# Mutating a minibinder against DNA polymerase III subunit chi

The target is DNA polymerase III subunit chi from Rhodobacterales, or possibly one domain of it: MSELWFYHLTRSRLEQVLPMLIERALAQGWRVALRAPDAQSVARMDDLLWAAHPPERFLPHGVEGGADAELQPILIGTGDLRANRPDYLVAIGGATITPEDCAGLTRAVLVFDGRDEASVTHARTHWRSFAEAGLRLQYWSQASGAWKMEREHPQPSTKD

The starting design is a 64-residue minibinder: NKKLKIRIKVVKIALRDMRRYLKNGGNIDDVEKYPFVPNFRKEFLGEYPELLERMLKKLEEELK

Predicted structure:
């Protein structure tokens, strides 16, 4: 069963978190689908990944529809993003994920900006939908000053 | 074109480093310098230099 993790941004900006999140996925041997809500956001993420690290730590990536999409360890776009056979889907900037999108993935992540009320509402709607669909969920926040898993679904048994 | 020149340099460095990694049989003196290359699945290693070469060609065509 695929799982969906929620990363609530409060102390960090997306530009600080996203490269690190992707680098950790690549370190596990995962191929990444990076879903953005629109073409402008896709272009911003493309620029970010080109600039995120020193040249020797370059994060190879492409945009959906490119000739080499099937070879890319990181594929950025607004659509289905299956051409590179991903293990990991990251949705940012209000992009929508459905339970169907999670089929065959090791993990999907929704990263949302806690400073944006619409983004918080969008994340809550996804939590409810995915819980009803029976996916395993985790919620991560920076409220304590470091990233910490604050909630999961289904909740652990209280008999322990 | 400053952005394109920087991107060309980045890909050239990555290509050089990947070719060195593969030539040494996956034994690089400083694995921490190349954190994602050792973790790529084996099925990608043969295609990675070709991917970088294609990206470089495209960037160079865009600069012209």
């Amino acid at each position: 069963m695929s799982e969906l993790w929620f990363y609530h941004l409060t102390r960090s900006r997306l530009e600080q978190v996203l490269p690190m999140l992707i680098e950790r996925a690549l370190a596990q041997g995962w191929r990444v689908a990076l879903r953005a809500p629109d073409a402008q956001s896709v272009a911003r993420m493309d620029d970010l990944l080109w600039a995120a690290h020193p040249p020797e730590r370059f994060l190879p990536h492409g945009v959906e529809g490119g000739a080499d999409a099937e070879l890319q360890p990181i594929l950025i776009g607004t659509g289905d993003l299956r051409a590179n056979r991903p293990d990991y889907l990251v949705a940012i900037g209000g992009a929508t994920i459905t339970p169907e999108d999670c089929a065959g993935l090791t993990r999907a992540v929704l990263v949302f900006d806690g400073r944006d009320e619409a983004s918080v509402t969008h994340a809550r709607t996804h939590w409810r939908s995915f819980a009803e669909a029976g996916l395993r969920l985790q919620y991560w926040s920076q409220a304590s000053g470091a990233w910490k898993m604050e909630r999961e679904h289904p909740q652990p048994s209280t008999k322990d | 074109n400053k952005k394109l020149k920087i991107r060309i340099k980045v890909v050239k460095i990555a290509l050089r480093d990947m070719r060195r990694y593969l030539k040494n049989g996956g034994n690089i003196d400083d694995v921490e310098k190349y954190p994602f290359v050792p973790n790529f699945r084996k099925e990608f290693l043969g295609e990675y230099p070709e991917l970088l070469e294609r990206m470089l060609k495209k960037l160079e065509e865009e600069l012209k």

The site centres on a nonpolar patch formed by target Trp50, Phe58 and Pro60, which the binder covers with its first and third helices. On the flanks, binder Lys3 and Arg7 pair with target Asp47, and binder Arg54 with target Asp68. A binder loop reaches toward target Ala27 and Gly29.

Every structure and outcome here is a computed prediction, with no measurement behind it. Each variant carries mutations in the binder and is compared with the reference, the best design so far, which at first is the starting design.

## Lys3 to Glu

Lys3, in the first helix, forms a salt bridge with target Asp47. What happens when it becomes Glu?

Predicted affinity is far lower, and the binder cannot be placed with confidence. Setting one carboxylate against another probably turns attraction into repulsion.

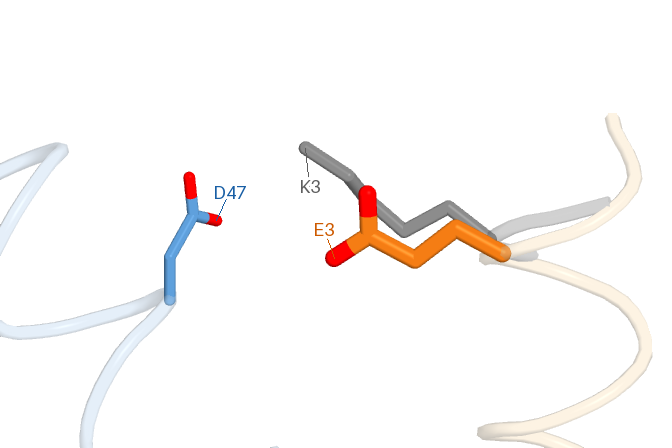
Lys3 to Glu is overlaid on the reference pose near target Asp47, with the old side chain gray, the new one orange and the target blue. In every panel, a dashed line is a polar contact in that particular model; some don't hold up in repeat predictions, and the text doesn't count them.

## Asp17 to Gln and Arg41 to Lys

Asp17, in the first helix, grazes target Glu56, while loop residue Arg41 hydrogen-bonds to the backbone of target Gly29 and pairs with target Asp87. How do Gln and Lys compare?

The variant ranks about the same, so the reference stays. Gln17 has no lasting contact, and Lys41 simply rests against target Gly29. The polar bonds of Arg41 seem dispensable here.

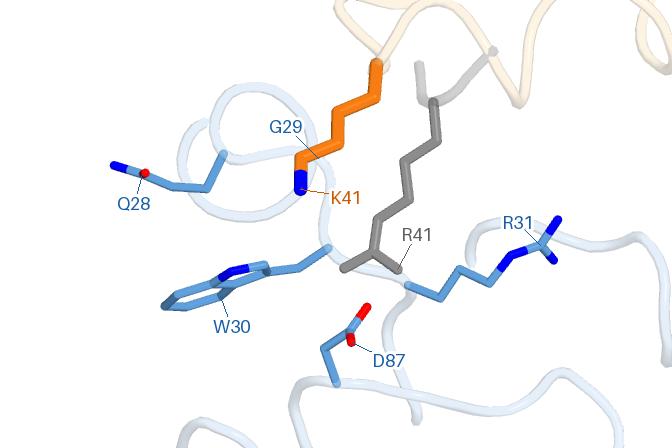
Arg41 to Lys is shown with target Gly29, Arg31 and Asp87.

## Phe44 to Leu and Arg54 to Tyr

In the third helix, Phe44 lies against target Arg31, and Arg54 forms a salt bridge with target Asp68. What do Leu and Tyr do in their places?

They underperform badly in silico, leaving no reliable pose. The loss of an aromatic face, a charge pair or both could be responsible.

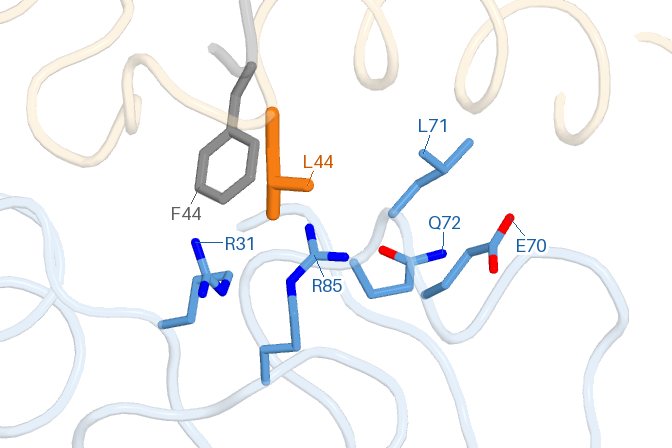
Phe44 to Leu is laid onto the reference pose near target Arg31 and Leu71.

## Val11 to Thr and Leu59 to Ile

Val11, in the first helix, touches target Trp50 and Phe58, and Leu59 meets the same Trp50 from the third. How does the design respond to Thr and Ile?

It ranks far worse, and its placement is uncertain. Thr may bury a hydroxyl in a nonpolar patch, and Ile, branched near the backbone, may fit the helix poorly. The two effects cannot be separated.

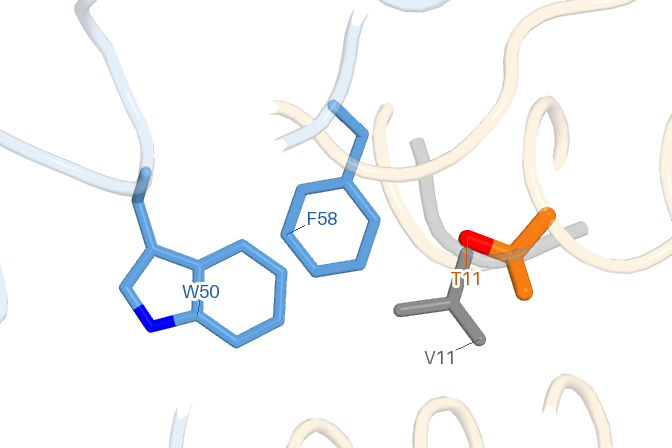
Val11 to Thr is superimposed on the reference pose beside target Trp50 and Phe58.

## Arg7 to Leu and Leu51 to Ile

Arg7, in the first helix, pairs with target Asp46 and Asp47 and leans on target Trp50. Leu51, in the third, contacts target Leu71 and Gln72. What follows when they become Leu and Ile?

Predicted affinity is much lower, with no dependable pose. Leu cannot form salt bridges, which is a plausible cost, but Ile51 may also contribute.

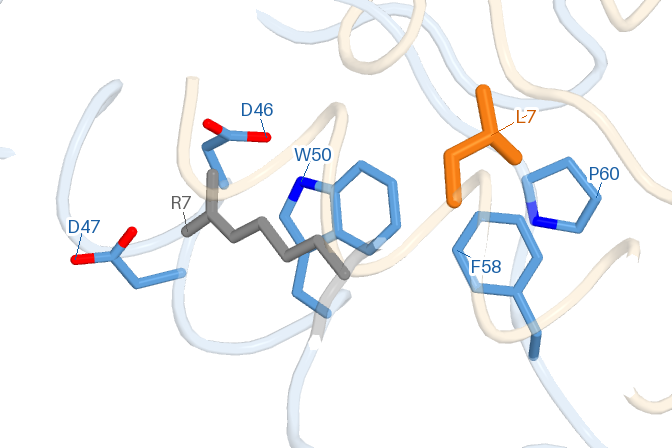
Arg7 to Leu is overlaid on the reference pose with target Asp46, Asp47 and Trp50.

## Leu51 to Asn and Met55 to Phe

Leu51 sits against target Leu71 and Gln72, and Met55, one turn along, against target Trp50. How do Asn and Phe fare?

The variant ranks far worse and settles into no convincing pose. Asn may be too polar for its surroundings, or the rigid Phe ring may not fit where flexible Met does.

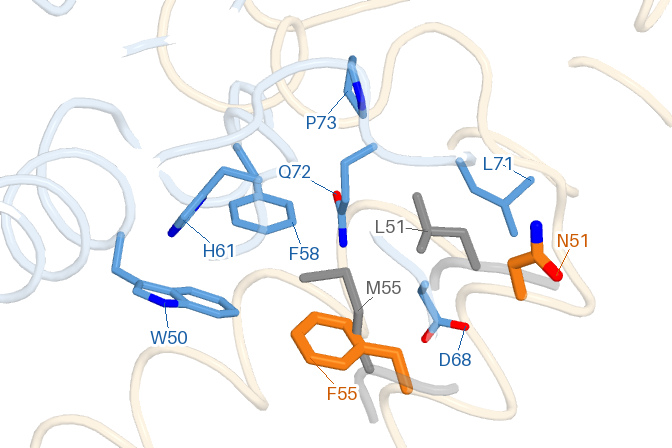
Leu51 to Asn and Met55 to Phe appear with target Trp50, Leu71 and Gln72.

## Leu59 to Met

What if Leu59, which rests on target Trp50, becomes Met?

Predicted affinity is essentially unchanged, and Leu stays. Met59 keeps the contact, while binder Tyr48 gains a hydrogen bond to target Gln72 and touches target Pro73. A flexible nonpolar side chain apparently serves about as well here.

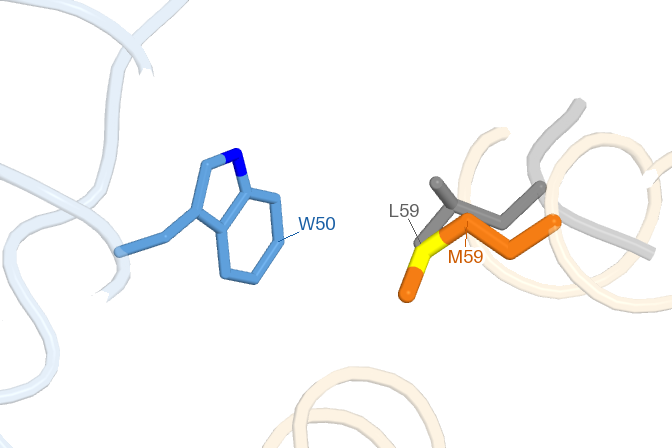
Leu59 to Met is shown beside target Trp50.

## Leu51 to Ile and Arg54 to Lys

Leu51 contacts target Leu71 and Gln72, and Arg54 pairs with target Asp68. What is the effect of their close relatives, Ile and Lys?

The variant underperforms in silico and lacks a trustworthy pose. Since charge and nonpolar character are preserved, shape or reach probably matters at one or both positions.

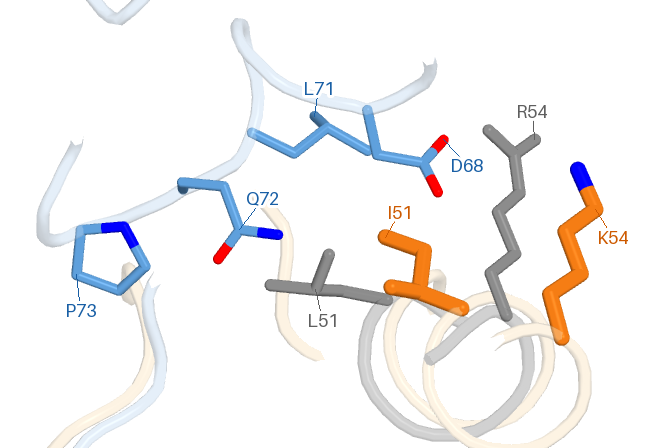
Leu51 to Ile and Arg54 to Lys appear with target Asp68, Leu71 and Gln72.

## Arg54 to Phe

What happens when only Arg54, the partner of target Asp68, changes to Phe?

Predicted affinity is lower, and the pose is unresolved. Losing the salt bridge is the likely cause. The Tyr and Lys variants also fit a preference for long, charged Arg, though each carries a second mutation.

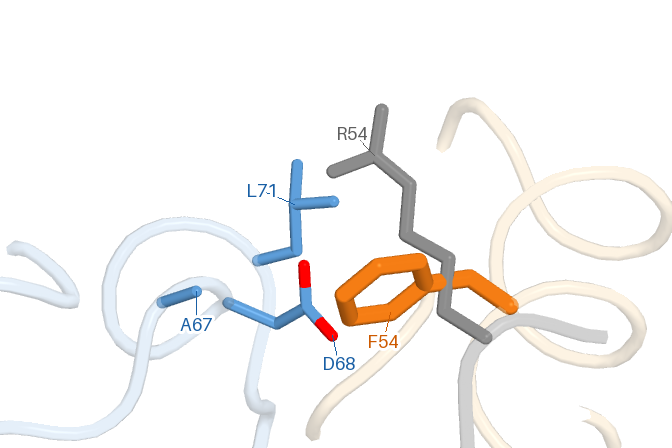
Arg54 to Phe is laid onto the reference pose near target Ala67, Asp68 and Leu71.

## Ala14 to Lys

Ala14, in the first helix, touches target Phe58. How does the much longer Lys behave there?

It outperforms the starting design in silico, and this variant becomes the reference. Lys14 hydrogen-bonds to the backbone of target Glu56 and Phe58 and lies along target Phe58 and Pro60. Binder Tyr48 and Leu52 also gain contacts with target Pro73 and Pro60, respectively. Lys probably suits the spot because its carbon chain covers nonpolar surface while its amine reaches backbone carbonyls.

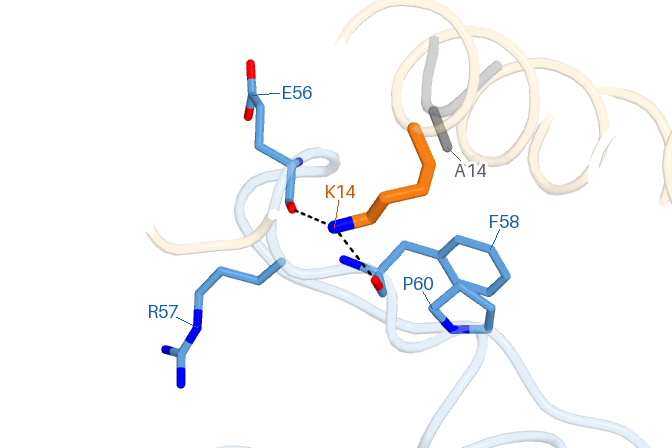
Ala14 to Lys is shown with target Glu56, Phe58 and Pro60.

## Met55 to Arg

Met55 adjoins target Trp50. What does Arg do in that position?

The variant ranks far worse, with no credible placement. A charge is probably costly in this nonpolar patch. Together with the earlier Phe variant, this suggests a need for a side chain both nonpolar and pliable.

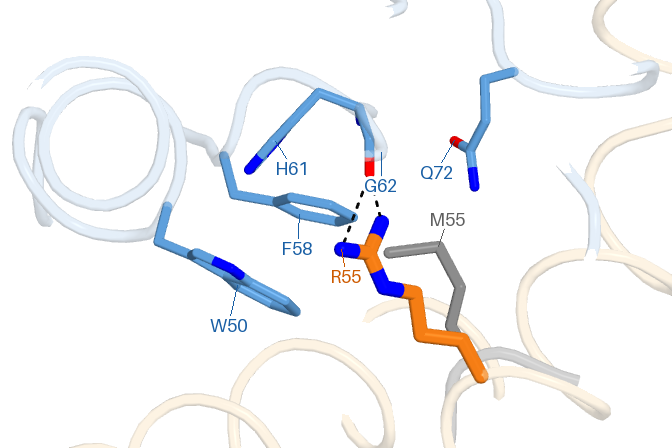
Met55 to Arg appears with target Trp50, Phe58 and His61.

## Lys3 to Tyr and Asn39 to Met

In this reference, Lys3 only brushes target Asp47. Loop residue Asn39 touches target Ala27, hydrogen-bonds to its backbone and makes a main-chain hydrogen bond with target Gly29. What comes of Tyr and Met?

Predicted affinity is far lower. The binder shifts, with Tyr3 grazing target His53 and Met39 meeting target Leu26 and Phe58. The first helix loses contacts with target Pro55, Glu56 and Phe58, and binder Arg41 approaches the like-charged target Arg31. This displacement may explain the loss, but neither mutation can be singled out.

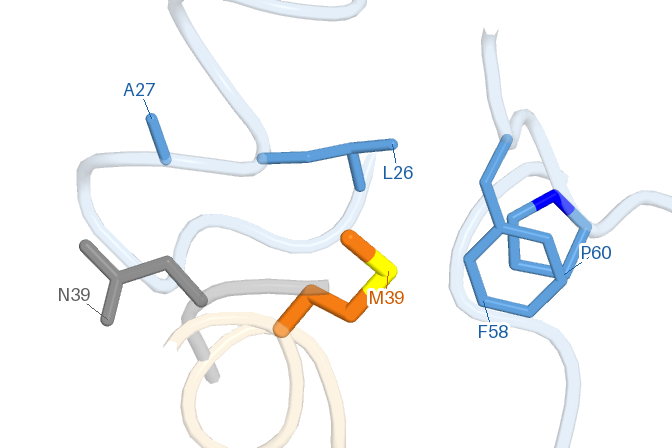
Asn39 to Met is shown with target Leu26, Ala27 and Phe58.

## Val10 to Ile and Lys14 to Val

Val10, in the first helix, contacts target Trp50, Pro55 and Phe58, while Lys14 bonds to the backbone of target Glu56 and Phe58. How do Ile and Val compare?

They underperform by a wide margin in silico, and no firm pose emerges. Val14 cannot make the side-chain hydrogen bonds of Lys, and the larger Ile10 might add crowding.

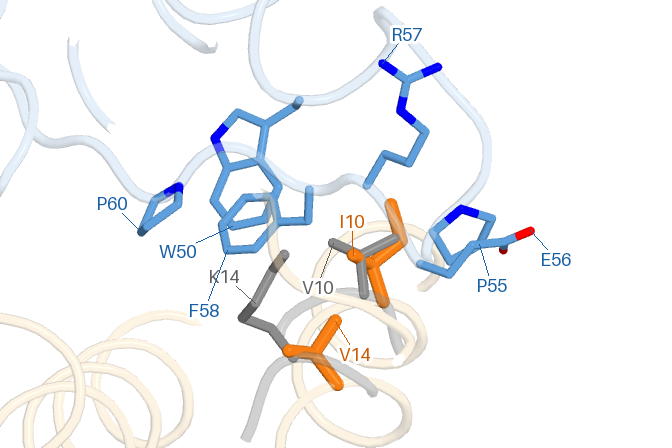
Val10 to Ile and Lys14 to Val appear with target Trp50, Pro55, Glu56 and Phe58.

## Tyr48 to Trp and Lys58 to Arg

In the third helix, Tyr48 hydrogen-bonds to target Arg31 and touches target Pro73, while Lys58 hardly reaches target Ala67. What changes with Trp and Arg?

Predicted affinity is higher, and both mutations join the reference. Trp48 covers target Pro60 and Pro73, and Arg58 rests on target Ala67 and pairs with target Asp68. Among other adjustments, binder Glu47 trades its contact with target Leu71 for a salt bridge to target Arg31, and binder Lys14 leaves target Pro60. The broader ring, the added charge pairs or both may account for the gain.

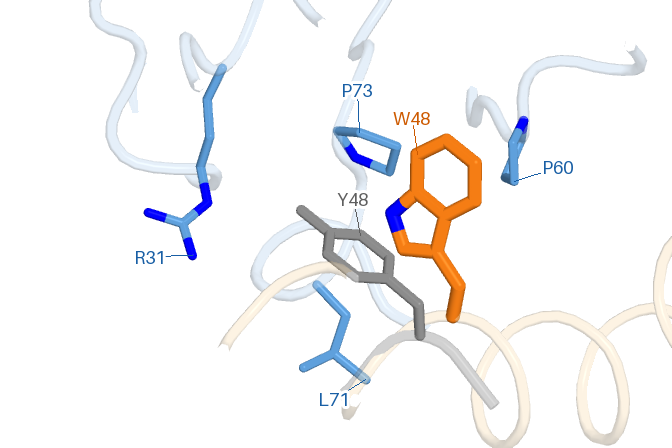
Tyr48 to Trp is shown with target Arg31, Pro60 and Pro73.

## Lys14 to Val

Lys14 still bonds to the backbone of target Glu56 and Phe58. What does Val do as the sole mutation?

The variant ranks far worse. Val14 touches target Phe58, but the hydrogen bonds vanish, and binder Val10, Phe36 and Phe40 lose contacts too. Lys14 thus seems to anchor this region, and its loss may be enough to explain the earlier result with Ile10.

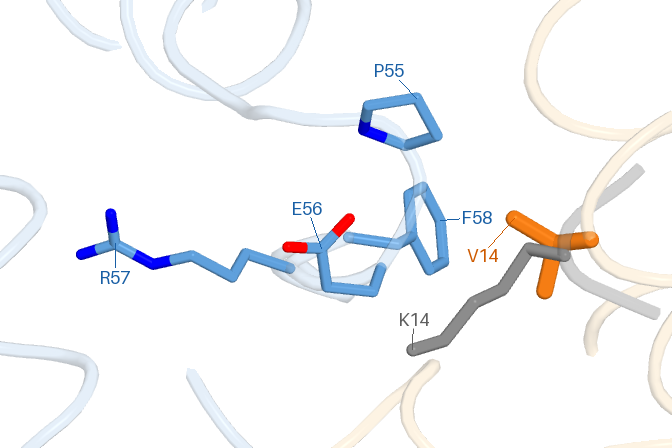
Lys14 to Val appears with target Glu56, Arg57 and Phe58.

## Phe40 to Leu

Loop residue Phe40 lies against target Leu26 and Ala27. How does Leu fare there?

The two designs perform about equally in silico, so Phe remains. Leu40 contacts only target Leu26, which suggests that a smaller nonpolar side chain suffices.

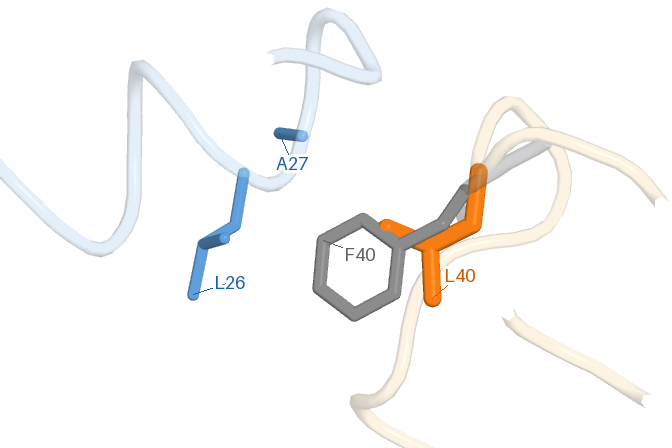
Phe40 to Leu is shown beside target Leu26 and Ala27.

## Phe36 to Tyr and Phe44 to Trp

Loop residue Phe36 touches target Arg57, and Phe44 lies across target Gly29, Trp30 and Arg31. What results from Tyr and Trp?

The variant ranks better and becomes the reference. Tyr36 contacts target Pro54, Glu56 and Arg57, while Trp44 covers target Leu26, Gly29 and Trp30. The larger side chains may fill the interface more fully, though neither can be credited alone. The gain comes even as binder Asp17 nears the like-charged target Glu56 and binder Val10 leaves target Pro55.

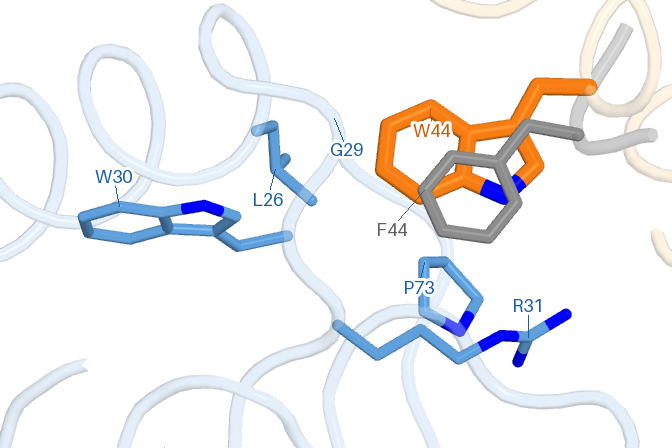
Phe44 to Trp appears with target Leu26, Gly29 and Trp30.

## The resulting design

This last variant is the best overall: NKKLKIRIKVVKIKLRDMRRYLKNGGNIDDVEKYPYVPNFRKEWLGEWPELLERMLKRLEEELK

It carries Ala14 to Lys, Phe36 to Tyr, Phe44 to Trp, Tyr48 to Trp and Lys58 to Arg. It ranks far better than the starting design, and its interface is predicted with confidence.

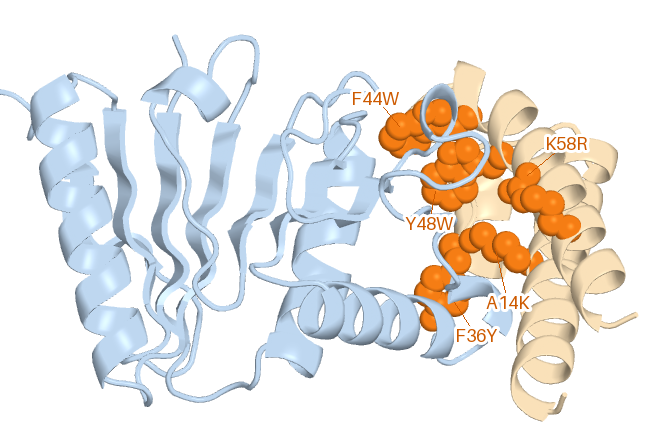
The final complex shows the target in pale blue and the binder in pale orange, with mutated side chains as orange spheres.

## What this target wants from a binder

The predictions favor nonpolar cover for target Trp50, Phe58 and Pro60, supplied by binder Val10, Val11, Leu52, Met55 and Leu59, with binder Leu51 against target Leu71. At the edge of that patch they favor Lys at binder position 14, long enough to hydrogen-bond to the target backbone. This is the only gain traced to a single mutation.

They also favor positive side chains facing the acidic flanks: binder Lys3 and Arg7 at target Asp47, and binder Arg54 and Arg58 at target Asp68. Large aromatics do well at binder positions 36, 44 and 48, though their support, like that for Arg7 and Arg58, comes from paired mutations. The binder tolerates Leu40, Met59, and Gln17 together with Lys41.

In the binder, the predictions argue against an acid at position 3, Val at 14, Phe at 54 and Arg at 55. Paired mutations also suggest avoiding polar residues at 11 and 51, Ile at 51 and Met at 39, although their individual costs remain uncertain.